# Designing a minibinder against a pentapeptide repeat-containing protein

The target, a pentapeptide repeat-containing protein from Gammaproteobacteria: MPLRFPDDPLYQLLRAEKIDEFNQQRANLETLDFHECDFRGLDLRGLNASGLDLSGCYFRAADLRGIDFSNANLETASIAAAHISGCLFPSNIRAEEIALSVDKGIRMRGS

The starting binder, 94 residues long: DDDDLEELEKLIAKLKDLIDKVLGDKKEAKKLAKKIEKNGKELLSYVKEEQKEEFISDLELVKEYYKKGKYKIAKRILEGILDFVYKQYVYDNQ

Here is the predicted structure of the unmutated complex.
Amino acid sequence: MPLRFPDDPLYQLLRAEKIDEFNQQRANLETLDFHECDFRGLDLRGLNASGLDLSGCYFRAADLRGIDFSNANLETASIAAAHISGCLFPSNIRAEEIALSVDKGIRMRGS
Amino acid sequence: DDDDLEELEKLIAKLKDLIDKVLGDKKEAKKLAKKIEKNGKELLSYVKEEQKEEFISDLELVKEYYKKGKYKIAKRILEGILDFVYKQYVYDNQ
């Protein structure tokens, strides 16, 4: 299935790596739907990921260091070769799934 | 195996050099991007069969980012691919 590239202005801020602007504009939104979107190679450090549906997203080689994903949906997302130092992940995704996704590119599954 | 590993290391070094040259010489960016595409496809022989489709998709995205002048994003994708392929190849042929 091809990844989504929606015209959504908030998604486009992330594609432009304007993370501070994204965080400011989303601040009053509890949830946002970015399922199956492409984030390959993007520098997303500083992202406020709370309430984001990032299910099925593709983060290959993205810089994700320090992001708190504990309140995001990462079901079936892939983080192959991403930089994940300092990340928090949703508690339902086992550490083995995360490691395999970084090393082998598998789609992460929650318990 | 030693010869194949040495050839992979040379290919990776060449790609890294080309990537850095694109960032340093935007006047030559189109020519350098074509060399990156050609050398990147040579990496396919070092990629496991089950990963080739994803690798091809990544290379097409790198090509699109070079066309858009998004050189830093293209660099991150390509360098991540190089590191991934090298580590996998070395691990599998120990």

The site is mostly loops and rich in charge. Binder helix 3 faces target Arg15, Arg40, Tyr58 and Arg60, while helix 4 runs from target Glu17 and Gly41 across to Asp103 and Lys104. All structures and outcomes here come from computation, not measurement. Each round mutates the best design so far and is compared with it.

## 1. Asp58→Trp, Ile73→Tyr, Gln88→Glu

These mutations are predicted to impair binding severely, and are dropped. Binder Asp58 originally forms salt bridges with target Arg40 and Arg60, Ile73 rests against target Glu17 and Gly41, and Gln88 grazes target Asp103 and Lys104. The variant has no reliable bound structure. Replacing the arginines' acidic partner with a bulky ring is a plausible cause, though the other mutations may contribute.

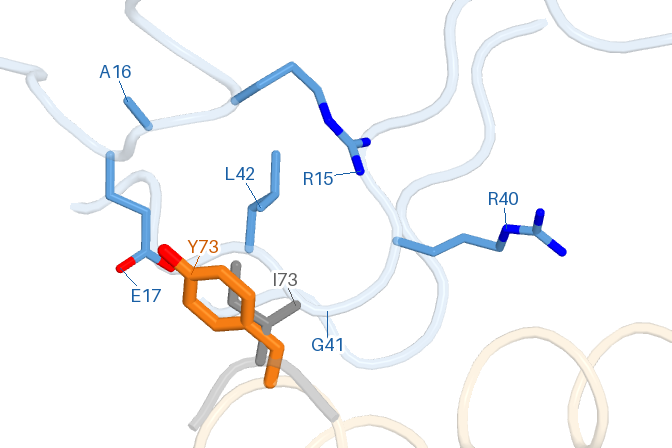
Ile73→Tyr, with the old side chain gray, the new one orange, and target residues including Glu17 and Gly41 blue. The close-ups each come from a single predicted structure, whose polar contacts are dashed; the text follows the consensus of the predictions, so the two can differ.

## 2. Leu8→Ile, Ile73→Val

This pair is predicted to impair binding, so the starting design stays. Binder position 8, in helix 1, has no lasting target contact with either residue. At 73, the shorter valine still reaches target Gly41 but loses Glu17, which may account for the decline.

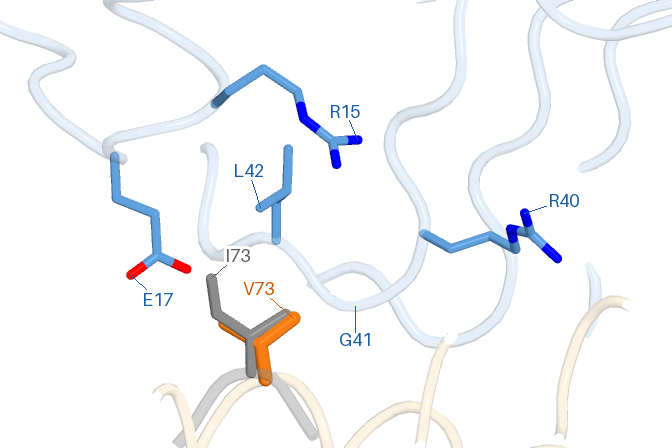
Ile73→Val beside target Glu17, Gly41 and Leu42.

## 3. Arg76→Tyr

Tyrosine here is predicted to impair binding greatly and is discarded. From helix 4, binder Arg76 makes a salt bridge with target Glu17 and a hydrogen bond to the Gly41 backbone. With tyrosine, the binder cannot be placed with confidence, suggesting that arginine's charge and hydrogen-bond donors anchor this end.

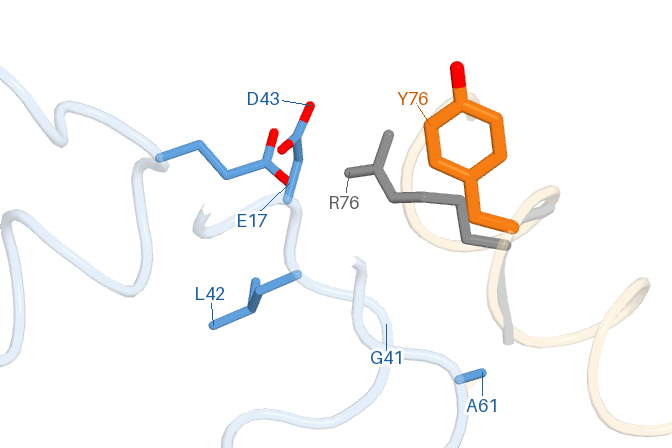
Arg76→Tyr overlaid on the earlier design's pose, near target Glu17, Gly41 and Asp43.

## 4. Phe55→Tyr, Gln88→Asn, Tyr91→Glu

Together, these are predicted to improve binding, and all three carry forward. Where binder Gln88 only brushes the surface, Asn88 hydrogen-bonds to target Lys104 and the Asp103 backbone. A turn further along helix 4, Glu91 replaces an unengaged tyrosine and forms a salt bridge with that lysine. Binder position 55 makes no steady contact before or after. The new polar contacts probably explain the gain, but no mutation is tested alone.

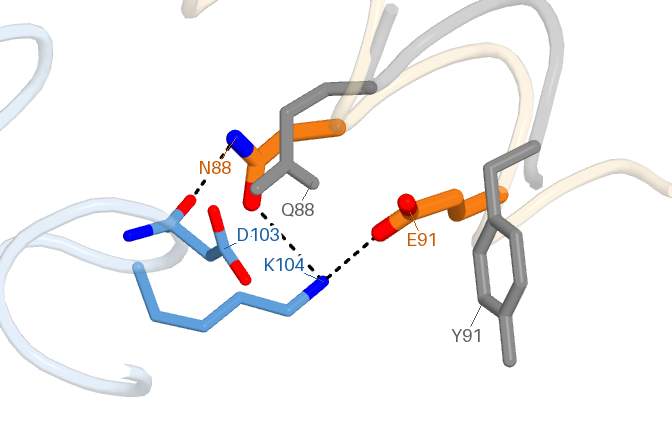
Gln88→Asn and Tyr91→Glu with target Asp103 and Lys104.

## 5. Ile77→Leu

Leucine is predicted to improve binding and joins the best design so far. In helix 4, Ile77 lies against target Arg40 and Gly41, whereas Leu77 keeps only Arg40. Meanwhile, binder Tyr65 gains a hydrogen bond to the target's Arg40 backbone, and binder Arg76 settles against target Asp43. Moving the side chain's branch point may let the surrounding interface fit better.

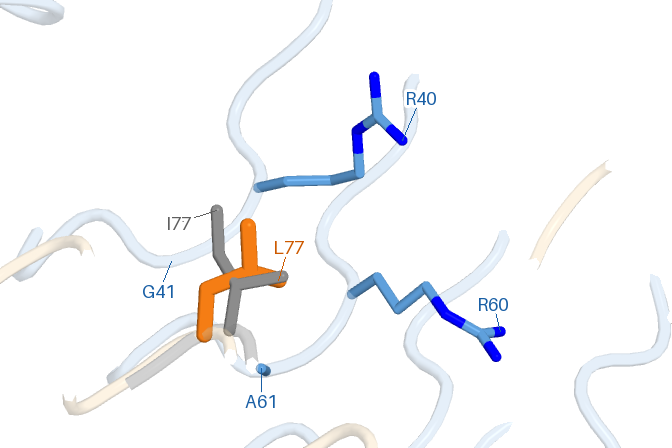
Ile77→Leu among target Arg40, Gly41, Arg60 and Ala61.

## 6. Ser57→Tyr, Asp58→Lys

The prediction is that these helix 3 mutations sharply impair binding, and neither is kept. Binder Ser57 hydrogen-bonds to target Arg40, and binder Asp58 pairs with both Arg40 and Arg60. After mutation, no dependable pose emerges. Lysine would be expected to repel those arginines, and tyrosine may crowd the space serine occupies.

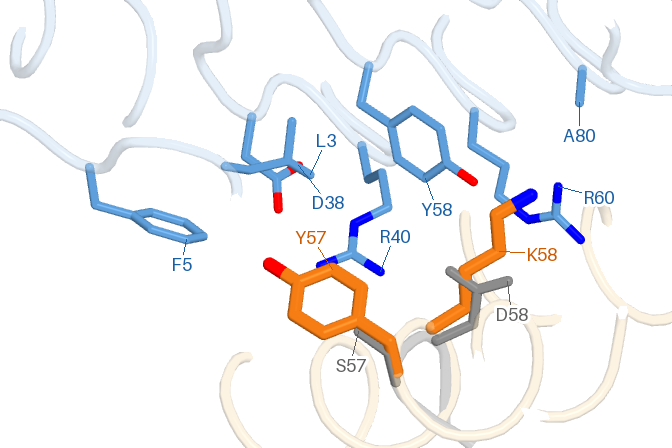
Ser57→Tyr and Asp58→Lys superimposed on the earlier pose, near target Arg40, Tyr58 and Arg60.

## 7. Leu77→Ile, Asn88→Gln

Restoring these two starting residues is predicted to impair binding, so Leu77 and Asn88 remain. Binder Ile77 regains target Gly41, while Gln88 holds the target's Asp103 backbone but loses the bond to Lys104. Binder Tyr65 also releases the target's Arg40 backbone, and binder Phe84 leaves target Arg60. The result agrees with rounds 4 and 5.

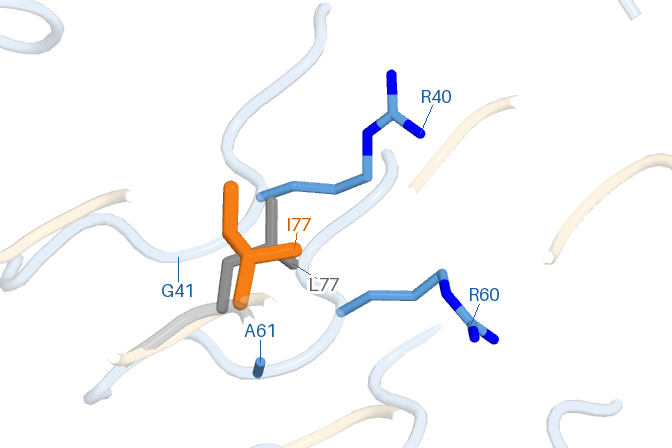
Leu77→Ile next to target Arg40, Gly41 and Arg60.

## 8. Phe84→Tyr, Glu91→Arg, Asp92→Tyr

This helix 4 trio is predicted to impair binding and is set aside. Binder Phe84 nestles among target Arg60, Ala80, Asp103, Lys104 and Gly105; Tyr84 engages only Lys104, through packing and a backbone hydrogen bond. Binder Arg91 switches its salt bridge from target Lys104 to Asp103, Tyr92 loses a faint contact with Lys104, and Asn88 loses its bond to the Asp103 backbone. Reduced packing around the ring may outweigh the new polar contacts.

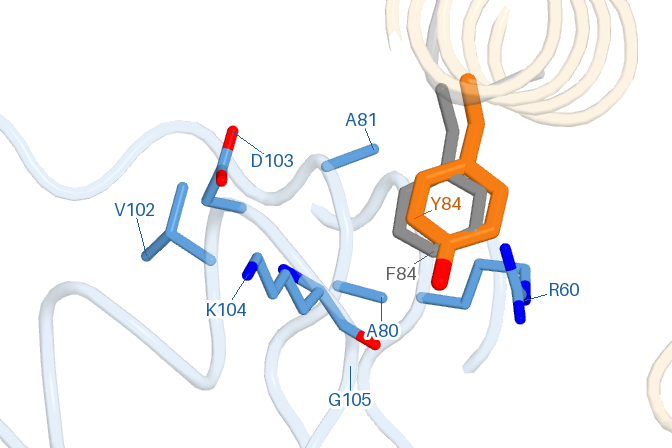
Phe84→Tyr with target Arg60, Ala80 and Val102 through Gly105.

## 9. Glu54→Arg

This charge reversal leaves predicted binding about unchanged and is not adopted. In helix 3, Glu54 lies against target Tyr58 and Arg60, with a hydrogen bond to the first and a salt bridge to the second. Arg54 gives these up and sits near the similarly charged target Arg107. The contacts do not explain why this is tolerated.

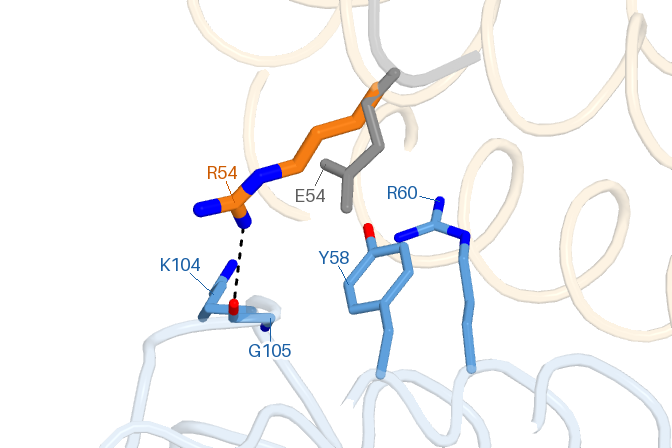
Glu54→Arg near target Tyr58, Arg60 and Lys104.

## 10. Asp58→Glu, Arg76→Lys, Lys87→Arg

Although they preserve every charge, these mutations are predicted to impair binding severely and are rejected. Beforehand, binder Asp58 pairs with target Arg40 and Arg60, binder Arg76 with target Glu17, and binder Lys87 with target Asp103. The variant yields no trustworthy complex. Reach and hydrogen-bond geometry apparently matter at one or more of these positions.

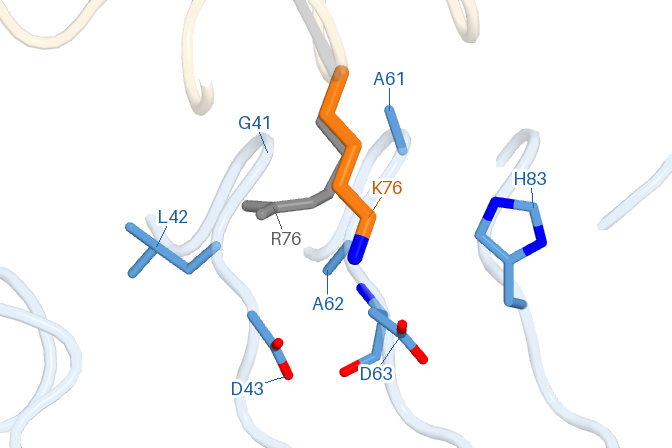
Arg76→Lys placed on the earlier pose, beside target Gly41, Leu42 and Asp43.

## 11. Ile73→Ser

Predicted binding holds roughly level with serine, and Ile73 is retained. Isoleucine's packing against target Glu17, Gly41 and Leu42 gives way to a hydrogen bond with Glu17. Binder Lys70 also bonds to the target's Arg15 backbone, and binder Arg76 leans on target Gly41. These contacts may compensate for the lost packing. Unlike valine in round 2, serine stays engaged with Glu17.

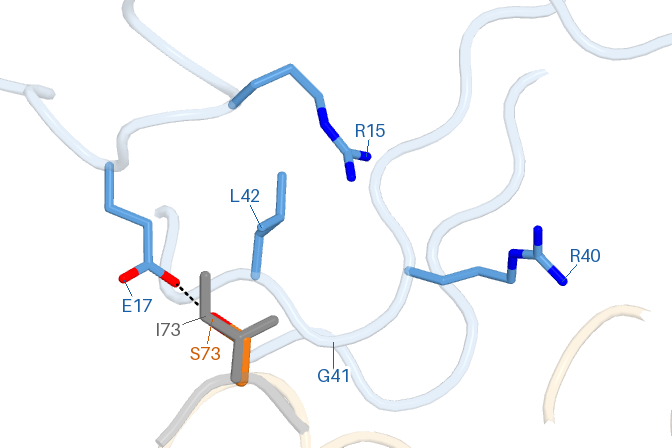
Ile73→Ser with target Arg15, Glu17, Gly41 and Leu42.

## 12. Arg76→His, Ile81→Gln

The combination is predicted to impair binding heavily and goes no further. Binder His76 merely skims target Gly41 and Ala61, losing arginine's salt bridge to Glu17, backbone bond to Gly41 and packing against Asp43. Binder Gln81 loses isoleucine's light touch on target Arg60. Given round 3, the shorter, mostly neutral histidine is the likelier cause.

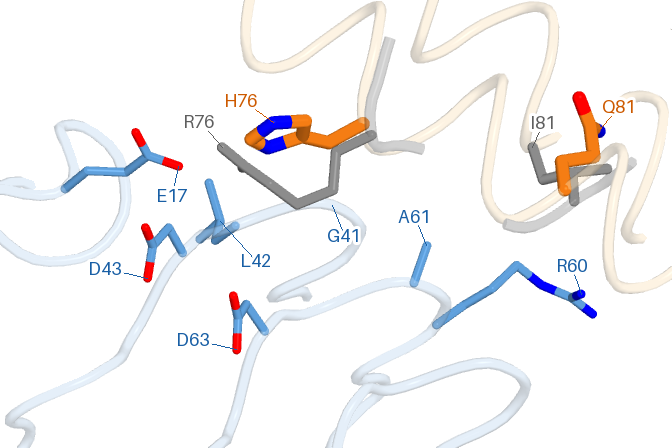
Arg76→His and Ile81→Gln near target Glu17, Gly41, Asp43 and Arg60.

## 13. Glu54→Pro, Asp92→Ser

These two are predicted to impair binding, leaving the best design so far unchanged. Binder Pro54 hardly reaches glutamate's partners, target Tyr58 and Arg60, and Ser92 loses a marginal contact with target Lys104. Binder Tyr65 also loses its bond to the target's Arg40 backbone. Since arginine is tolerated at 54, distortion of helix 3 by proline seems a better explanation than the missing salt bridge.

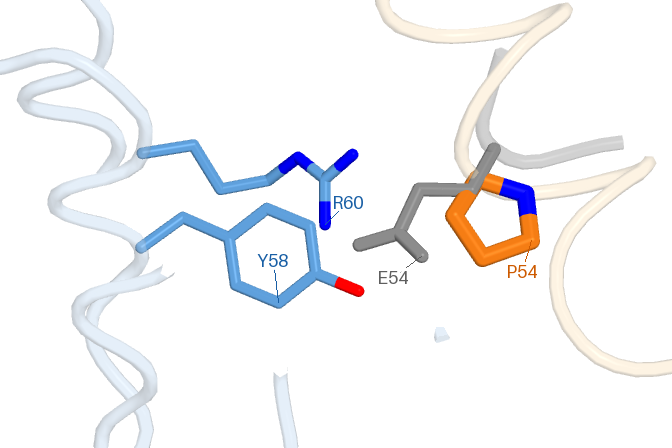
Glu54→Pro facing target Tyr58 and Arg60.

## 14. Arg76→Lys, Phe84→Arg

Modelling suggests that this pair greatly impairs binding, so it is dropped. It alters binder Arg76, which holds target Glu17 and Gly41, and binder Phe84, which covers the patch around target Ala80 and Lys104. No convincing bound arrangement remains. Lysine may miss arginine's hydrogen bonds, while Arg84 would bring positive charge near target Arg60 and Lys104.

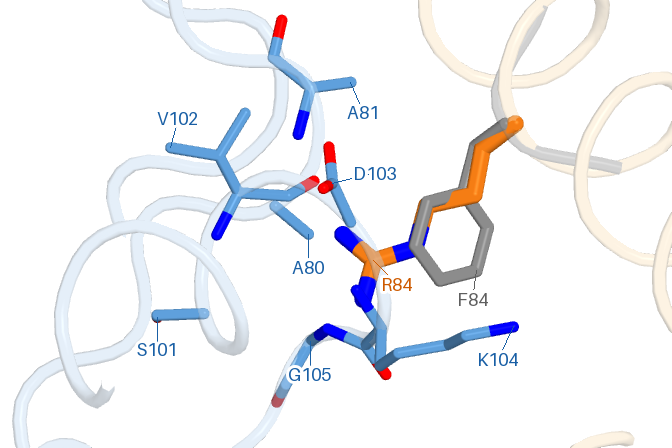
Phe84→Arg overlaid on the earlier pose, with target Ala80, Ala81, Asp103 and Lys104.

## 15. Phe84→Val

On its own, valine is predicted to impair binding severely, and Phe84 stays. The ring's broad packing shrinks to glancing contacts with target Arg60, Ala80 and Ala81. Binder Tyr65 and Asn88 also lose their bonds to the target backbone. Hydrophobicity alone seems insufficient here: the patch probably needs a large, flat side chain.

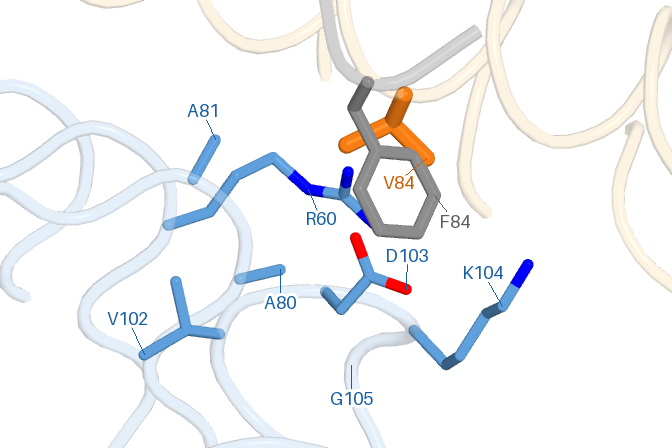
Phe84→Val among target Arg60, Ala80, Ala81 and Lys104.

## 16. Glu54→Asp, Tyr65→Leu

These helix 3 mutations are predicted to improve binding, and both are kept. Binder Asp54 preserves glutamate's contacts with target Tyr58 and Arg60. Binder Leu65 just grazes target Arg15, giving up tyrosine's hydrogen bonds to Arg15 and the Arg40 backbone. Binder Gln51 gains a bond to the target's Lys104 backbone, while binder Arg76 and Phe84 lose packing against target Asp43 and Arg60, respectively. The helix may sit more favorably, but the contacts give no clear explanation, and neither mutation can be credited alone.

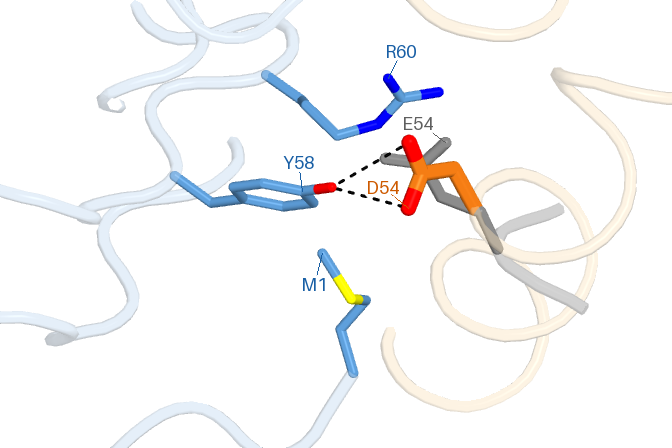
Glu54→Asp beside target Met1, Tyr58 and Arg60.

## What this target wants from a binder

The best design overall comes from round 16: DDDDLEELEKLIAKLKDLIDKVLGDKKEAKKLAKKIEKNGKELLSYVKEEQKEDYISDLELVKELYKKGKYKIAKRLLEGILDFVYKNYVEDNQ

It carries Glu54→Asp, Phe55→Tyr, Tyr65→Leu, Ile77→Leu, Gln88→Asn and Tyr91→Glu. Its interface is modelled confidently, and it is predicted to bind far better than the starting design.

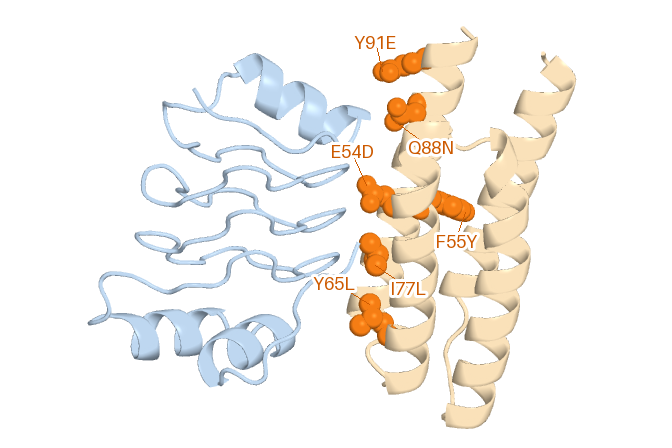
The final complex, with the target pale blue, the binder pale orange and side chains that differ from the start as orange spheres.

The predictions favor keeping binder Arg76 against target Glu17 and the Gly41 backbone, and binder Phe84 on the patch formed by target Ala80, Ala81 and Asp103 through Gly105. Binder Asp58, paired with target Arg40 and Arg60, looks like a third anchor, although it is only ever mutated alongside other positions.

Around these, they favor leucine at binder position 77, which joins Ser57 and Leu61 at target Arg40, and the polar combination of Asn88 and Glu91 at target Asp103 and Lys104. Binder position 73 accepts isoleucine or serine, both of which engage target Glu17. Position 54 tolerates either charge, with aspartate favored in combination with Leu65.

They argue against replacing binder Arg76, shrinking Phe84 or assuming that residues of equal charge are interchangeable. On the less direct evidence of combined mutations, they also disfavor bulk or positive charge at binder position 58, added polarity at 84 and proline at 54.